Mutating a nanobody against a DUF4168 domain-containing protein

The target, a DUF4168 domain-containing protein from Cyanophyceae: MPTRLTLTLLLLLTCLHRPAWGQATPSDDRIQRYALIVLELEPIRQAHLEEARRLLGTVNTSGNLCGERNLPTPVQTVCSRYFEKSQRLVEQRGLTIQEFNIITTQAQQDPNLSKRIQEAMLRQRKGF

The starting nanobody: QVQLVESGGGLVQAGGSLRLSCTASGRISSNYVMAWFRQAPGKEREFLATVYWGSGRTYYMDSVKGRFTISRDKGKNTVYLQMDSLKPEDTAVYYCTADNYRDLYSDYWGQGTQVTVSS

The two are predicted to dock like this:
């Protein structure tokens, strides 16, 4: 299930985000934008892992490589670029980083929302 | 490498229309997504609209939906932003962007074009 792995890895990262208390379910438009962003972020995630693993000289690292400690400087640079690209992509598709992270957190806690997101991703994958 | 050049900005009366153009130098493949942003003095950059280069699919921020139209012309390697019913609050520098969503490093921005809407 690449969808759930993708959602987990995209909790970004820079700032306060609110707990999912008392907020409304995202609109269909927000869900469509979120689903599209997740689909587009996956190849970026793979590209940074591939480059980081090449620089490390190993093939078996965690999926959260950039969260590990004591990374060599070239790998830190790849990770910084990955985070920067990801944040810009979210913005360029019309969500703030905070909105994106809130939807991610809500989907982890609400199976119906997660299902709606997965369905949206399937529809958009067919349009690719 | 891709370079983006915006044009078509200027001074326009409230209620008027303006069409911005953004021409890319270099090949834009079907994996590219192009977008317009704006930034008014002292404010954060604001996303406006997106068009997918391949499919032509579009997305709009609610604040401009119905007034602004994004489109692209593959033959001219150009994306457009048609802005209708302009308001003084639309005054900003408008930026064109392009990114290949399959590539970590393909994320390009134009230099911006000024739009000023007078009352």
């Amino acid at each position: 299930m690449p969808t759930r792995l993708t959602l987990t890895l995209l909790l970004l990262l820079t700032c306060l985000h609110r707990p999912a208390w008392g907020q409304a379910t995202p609109s269909d438009d927000r869900i469509q934008r979120y689903a599209l962003i997740v689909l587009e972020l996956e190849p970026i995630r793979q590209a940074h892992l591939e480059e980081a693993r090449r620089l490390l000289g190993t093939v078996n690292t965690s999926g959260n490589l950039c969260g590990e400690r004591n990374l060599p400087t070239p790998v830190q640079t790849v990770c910084s670029r990955y985070f920067e690209k990801s944040q810009r992509l979210v913005e360029q598709r019309g969500l703030t980083i905070q909105e994106f992270n809130i939807i991610t957190t809500q989907a982890q806690q609400d199976p119906n929302l997660s299902k709606r997101i997965q369905e949206a991703m399937l529809r958009q994958r067919k349009g690719f | 490498q891709v370079q983006l050049v915006e044009s078509g900005g200027g001074l326009v009366q409230a209620g008027g229309s303006l069409r911005l153009s953004c021409t890319a130098s270099g090949r834009i493949s079907s994996n590219y997504v192009m977008a317009w942003f704006r930034q008014a003095p002292g404010k954060e950059r604001e996303f406006l609209a997106t068009v997918y280069w391949g499919s032509g699919r579009t997305y709009y921020m609610d604040s401009v939906k119905g007034r602004f139209t994004i489109s692209r012309d593959k033959g001219k390697n150009t994306v457009y932003l048609q802005m209708d019913s302009l308001k003084p609050e639309d005054t900003a520098v408008y930026y064109c962007t392009a990114d290949n969503y399959r590539d970590l490093y393909s994320d390009y921005w134009g230099q911006g074009t000024q739009v000023t809407v007078s009352s």

The site was mostly helical, mixing acidic target residues (E40, E51) and basic ones (R81, K85, R88, R93) with hydrophobic L36, I44, L89 and, on a loop, F128. Numbering is sequential along each chain, not an antibody scheme, and all mutations were in the binder. Every structure and effect on binding came from computation, not experiment. Each round was compared with the parent, the best design so far, which only an improved variant replaced.

In round 1, Y52Q+T97R greatly reduced predicted binding. In CDR2, Y52 had hydrogen-bonded to target E40 and lain against L36 and F128, whereas T97 in CDR3 only grazed target Q92. The variant could not be placed reliably, so loss of the aromatic ring was only a plausible cause.

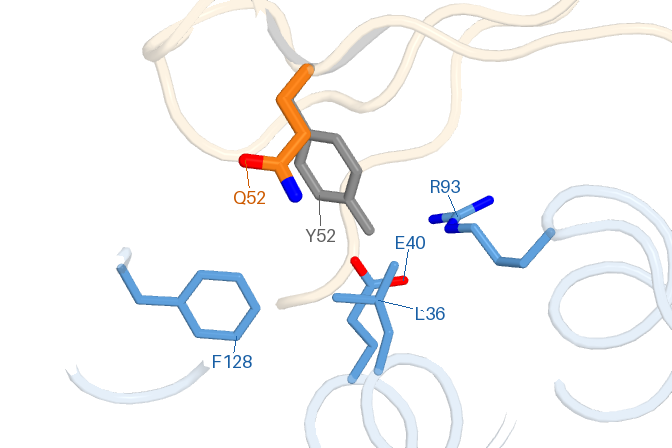
Y52Q overlaid on the parent's pose, with the old side chain gray, the new one orange and target L36, E40, R93 and F128 blue. These views use one predicted model apiece and draw its polar contacts as dashes; the text follows the consensus of the predictions, so the two can differ.

Round 2 tried Y59E+L104E, and the modelled interface deteriorated. Y59 in CDR2 had touched target L36, and L104 in CDR3 had nestled among target H48, R81, Y82 and K85. No dependable pose emerged, but carboxylates may have been costly to bury there.

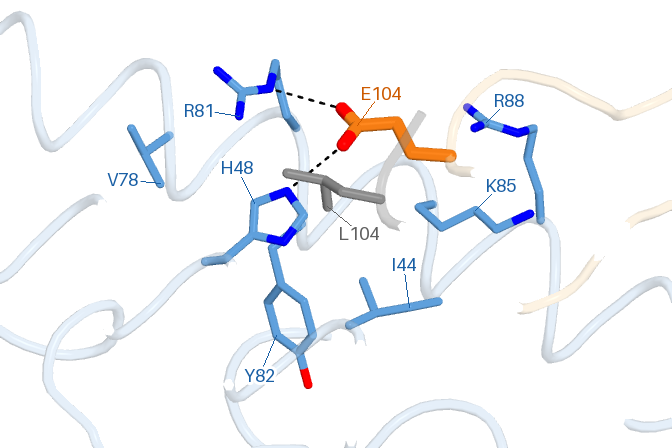
L104E among target H48, R81, Y82 and K85.

V33I+D99A, in round 3, was predicted to be severely damaging. Both original residues had met target R93, V33 by packing from CDR1 and D99 by a salt bridge from CDR3. Alanine could not supply that charge, a possible explanation, although the new pose was uncertain.

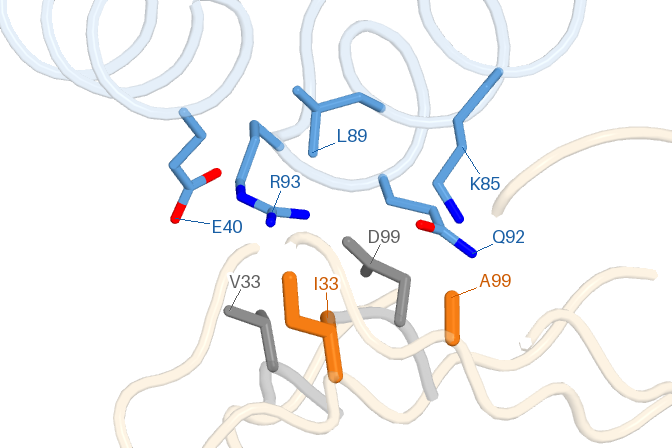
V33I+D99A near target K85, Q92 and R93.

With Y59F+L104V in round 4, predicted binding was greatly improved. The binder shifted: position 59, now without its hydroxyl, moved from target L36 to R93, and the shorter V104 settled against target A47, H48 and E51. Binder S55 reached target G127 and F128, and binder D99 paired with target K85, while framework R45 lost its salt bridge to target E91. The new seating may have mattered more than either side chain alone. This variant became the parent.

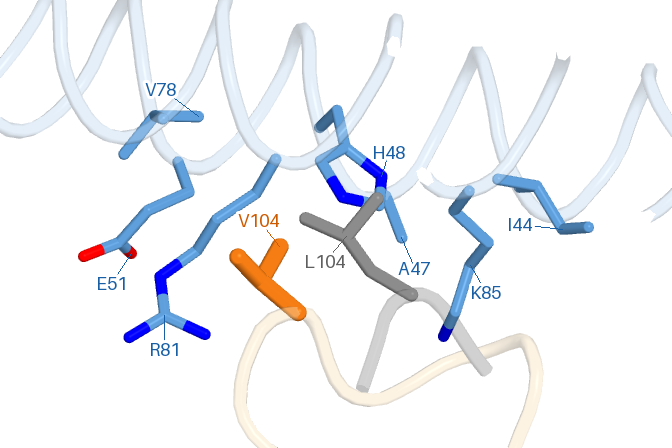
L104V beside target A47, H48 and E51.

Round 5 introduced Y52I+D103Y, which sharply reduced predicted binding. D103 had only brushed target K85, while Y52 had engaged target E40 and F128. Isoleucine could not keep the hydrogen bond to E40, a likely cost, though there was no trustworthy pose to inspect.

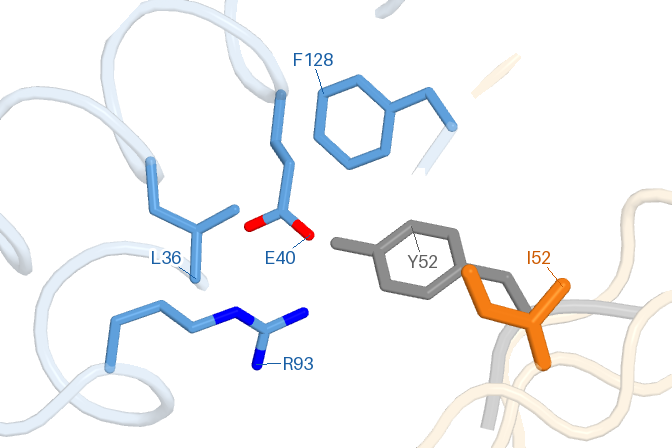
Y52I near target E40 and F128.

After V104K+Y105D in round 6, the modelled interface deteriorated markedly. K104 formed a salt bridge with target E51, but D105 lost the tyrosine's hydrogen bond to that residue and found no lasting partner as the binder moved. The new charge pair apparently could not offset the losses.

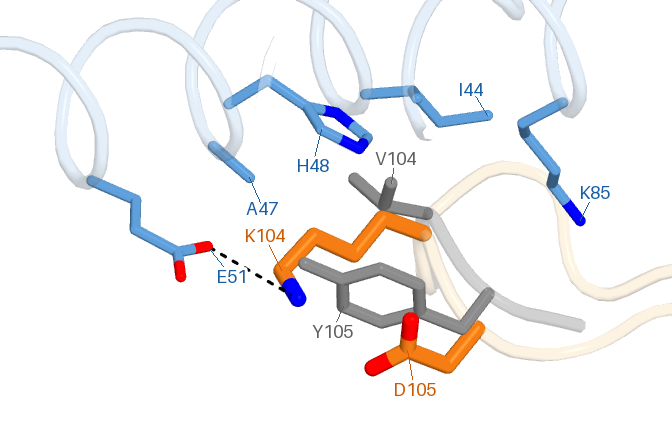
V104K+Y105D near target H48 and E51, with the parent overlaid on the new pose.

In round 7, F59I+D99E was predicted to be advantageous. I59 kept the contact with target R93 and added L36, while the longer E99 preserved the salt bridge to target K85. A branched hydrophobic side chain may have fitted better beside the leucine, though neither mutation was tested alone. Both were carried forward.

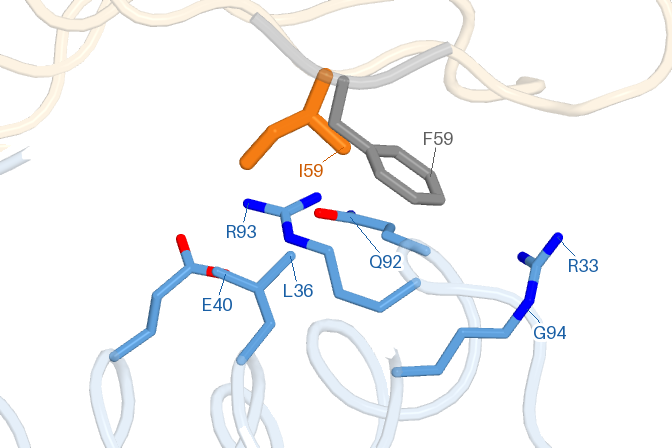
F59I beside target L36 and R93.

Round 8 brought D103N+Y105L, and predicted binding was much reduced. Position 103 stayed peripheral, but L105, lacking the tyrosine's hydroxyl and reach, let go of target E51. The pose changed and binder Y52 and S55 left target F128, suggesting that changes in CDR3 could unsettle CDR2.

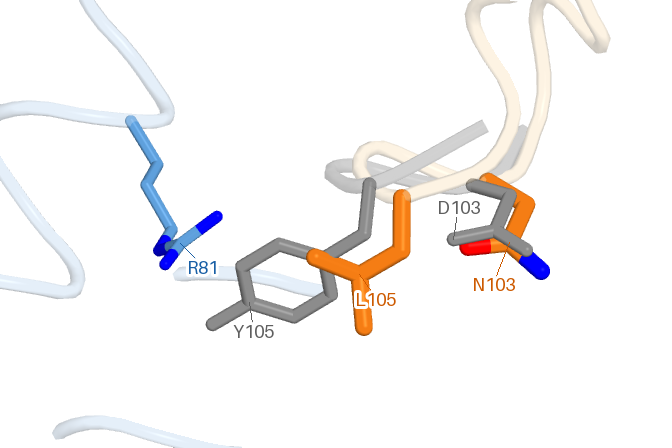
D103N+Y105L near target R81, with the parent overlaid on the new pose.

I59V+Y101N reduced predicted binding in round 9. The smaller V59 still touched target R93 but no longer L36. N101 stayed against target I44 and gained a hydrogen bond to E40, while binder E99 switched from target K85 to R88. Lost nonpolar surface perhaps outweighed the added bond.

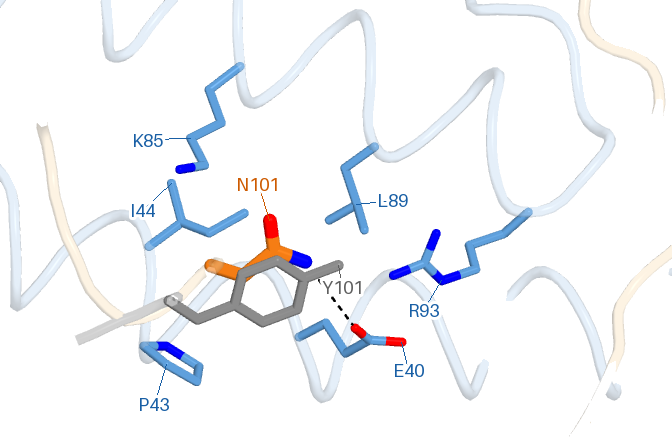
Y101N beside target E40 and I44.

The mutations of round 10, V104I+Y105R, were predicted to be highly damaging. V104 had made backbone hydrogen bonds to target R81 and K85, which I104 gave up in a shifted pose against target I44 and H48. R105 did not hold target E51 as tyrosine had, despite its complementary charge.

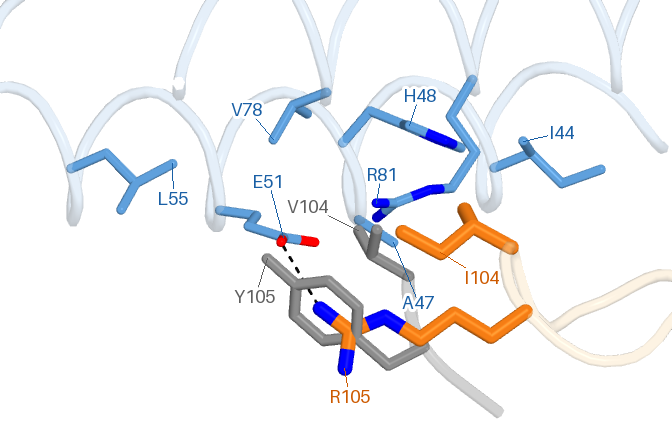
V104I+Y105R near target I44, H48, E51 and R81.

In round 11, Y52L+Y101N made the modelled interface deteriorate badly. Position 52 traded target E40 and F128 for P43, and binder R57 lost its hydrogen bond to target Q124 as the pose moved. N101 retained target I44, so the disruption appeared to centre on CDR2.

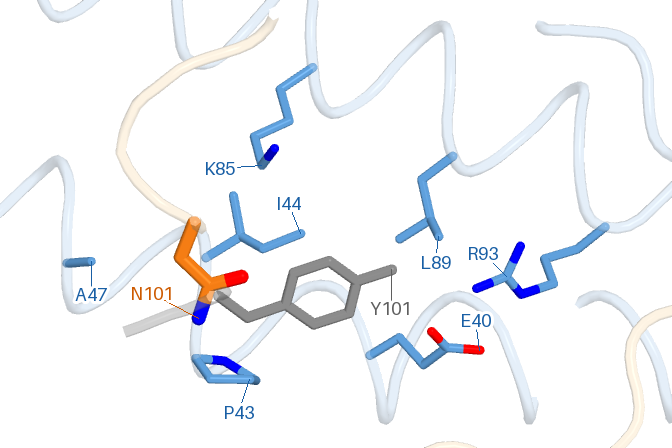
Y101N near target E40, P43 and I44.

Round 12 tested S55Y+R102L, which strongly reduced predicted binding. Position 102, previously marginal, gained packing against target A47 and H48. However, Y55 lost the serine's contacts with target G127 and F128, and in the altered pose binder Y52 and R57 lost hydrogen bonds. Tyrosine may have been too bulky beside the target's tail.

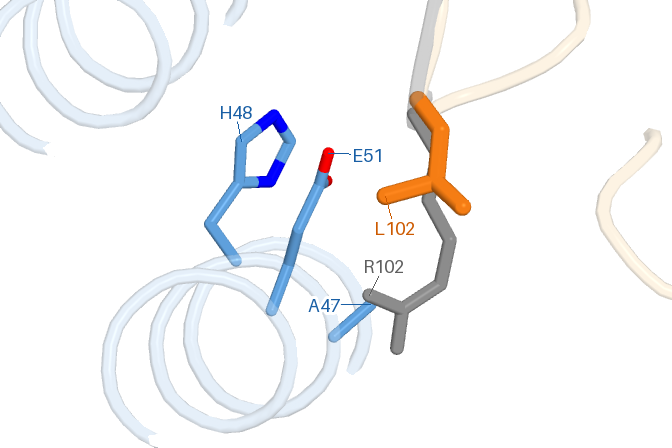
R102L near target A47, H48 and E51, with the parent overlaid on the new pose.

For Y52L+Y105D in round 13, the predicted damage was large. The tyrosines had hydrogen-bonded to target E40 and E51, respectively. The variant's placement was unresolved, but neither new side chain was suited to donating such a bond, and aspartate might have been repelled by E51.

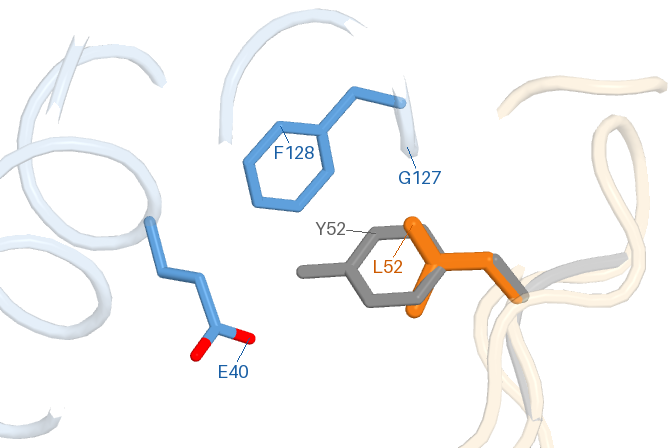
Y52L overlaid on the parent's pose, near target E40, G127 and F128.

With S55E+Y101R in round 14, predicted binding was heavily reduced. E55 lost the serine's hydrogen bond to the target G127 backbone and scarcely reached F128. R101 still lay against target I44, but placing a charge on that hydrophobic surface may have added to the cost.

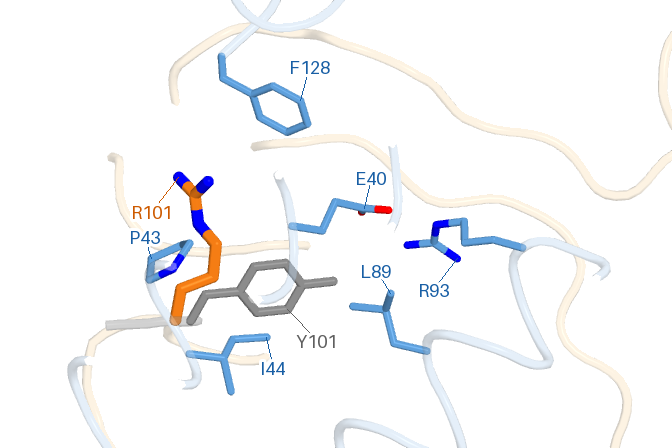
Y101R near target E40, I44 and L89.

Round 15 combined R57H+V104I, and the modelled interface deteriorated steeply. R57 had hydrogen-bonded to target Q124 and stretched across G127 and F128, all of which the shorter histidine lost. The binder shifted, leaving I104 with only target H48. As in round 10, isoleucine seemed to fit less well than valine, though a second mutation again obscured its effect.

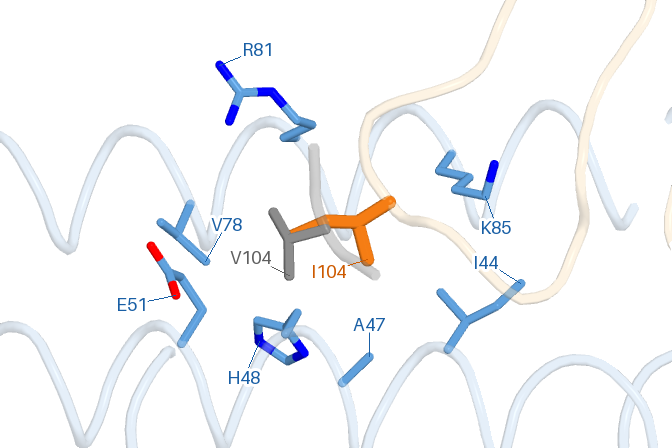
V104I near target A47, H48 and E51.

In round 16, T50D+Y101W improved predicted binding. T50 had only skimmed target R93, whereas D50 formed a salt bridge with it. The broader ring of W101 extended the tyrosine's contact with target I44 to E40 and L89. Either gain might have outweighed the loss of the hydrogen bond between binder S55 and target G127. The variant became the parent.

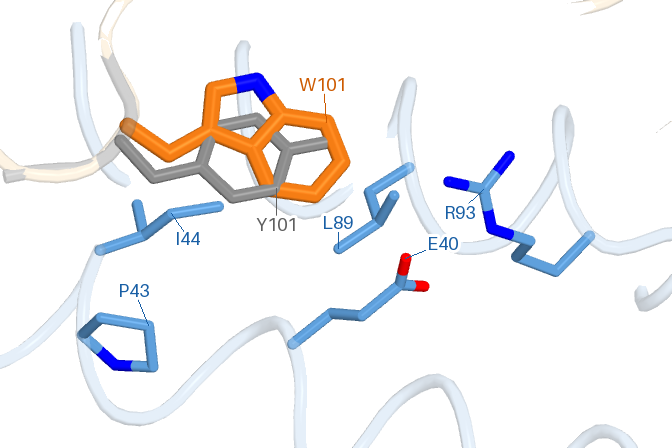
Y101W beside target E40, I44 and L89.

Y52D+Y105A, in round 17, was predicted to be very damaging. D52 lost hold of target E40 and F128, possibly through charge repulsion and its smaller size. A105 made a backbone hydrogen bond to target K85 but abandoned E51, while binder R57 turned from target Q124 to E40.

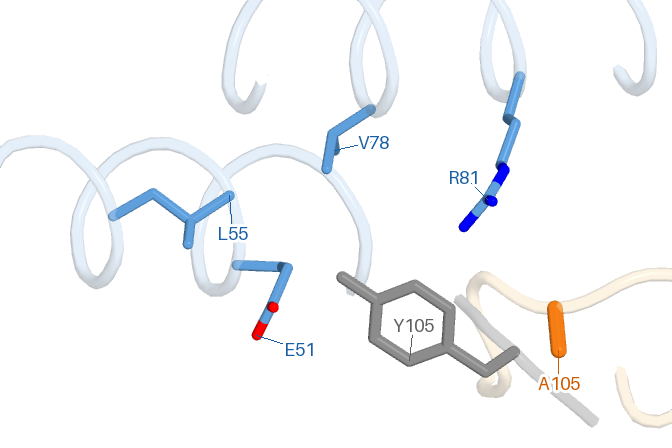
Y105A near target E51, L55, V78 and R81.

Round 18 tried Y52Q+E99Q, and predicted binding was greatly reduced. The mutations removed the ring resting on target E40 and F128, and the charge that in this parent paired with target R88. Both losses could have contributed, but no convincing pose was available to check.

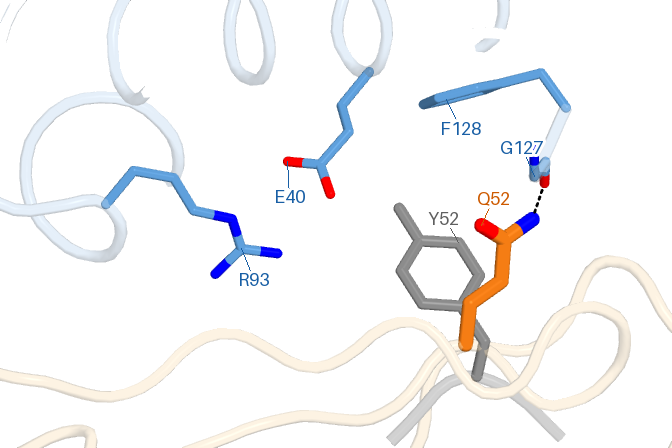
Y52Q near target E40, G127 and F128.

The best design came from round 16 and carried T50D+Y59I+D99E+Y101W+L104V. Its interface was modelled with confidence, and its predicted binding was greatly improved over the start.

Its sequence: QVQLVESGGGLVQAGGSLRLSCTASGRISSNYVMAWFRQAPGKEREFLADVYWGSGRTIYMDSVKGRFTISRDKGKNTVYLQMDSLKPEDTAVYYCTAENWRDVYSDYWGQGTQVTVSS

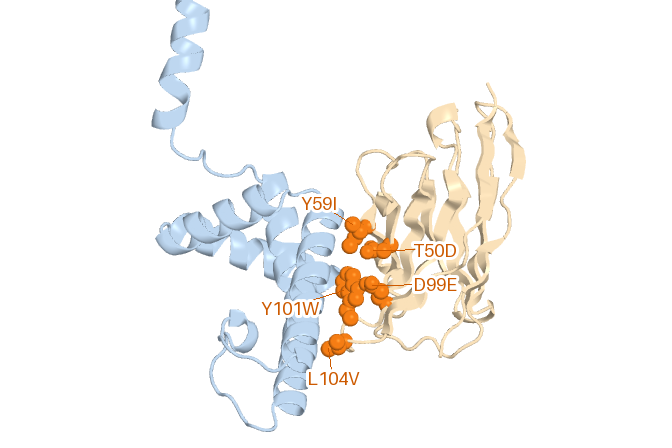
The final complex, with the target pale blue, the binder pale orange and side chains that differ from the start as orange spheres.

Against this target, the predictions favored a binder that engaged with CDR2 and CDR3 together. In CDR2, that meant an acid at 50 for target R93, tyrosine at 52 for target E40 and F128, small serine at 55 and long arginine at 57 along the target's tail, and isoleucine at 59 spanning target L36 and R93. In CDR3, it meant an acid at 99 for target K85 or R88, a large aromatic at 101 over target I44 and L89, compact valine at 104 beside target H48, and tyrosine at 105 for target E51.

Because mutations came in pairs, these preferences remained inferences. The predictions consistently disfavored variants that replaced Y52 or Y105, neutralized position 99, enlarged S55 or put a charge at 104. A new salt bridge or hydrogen bond was not enough by itself: the favored variants added contacts while keeping both tyrosines on their target glutamates.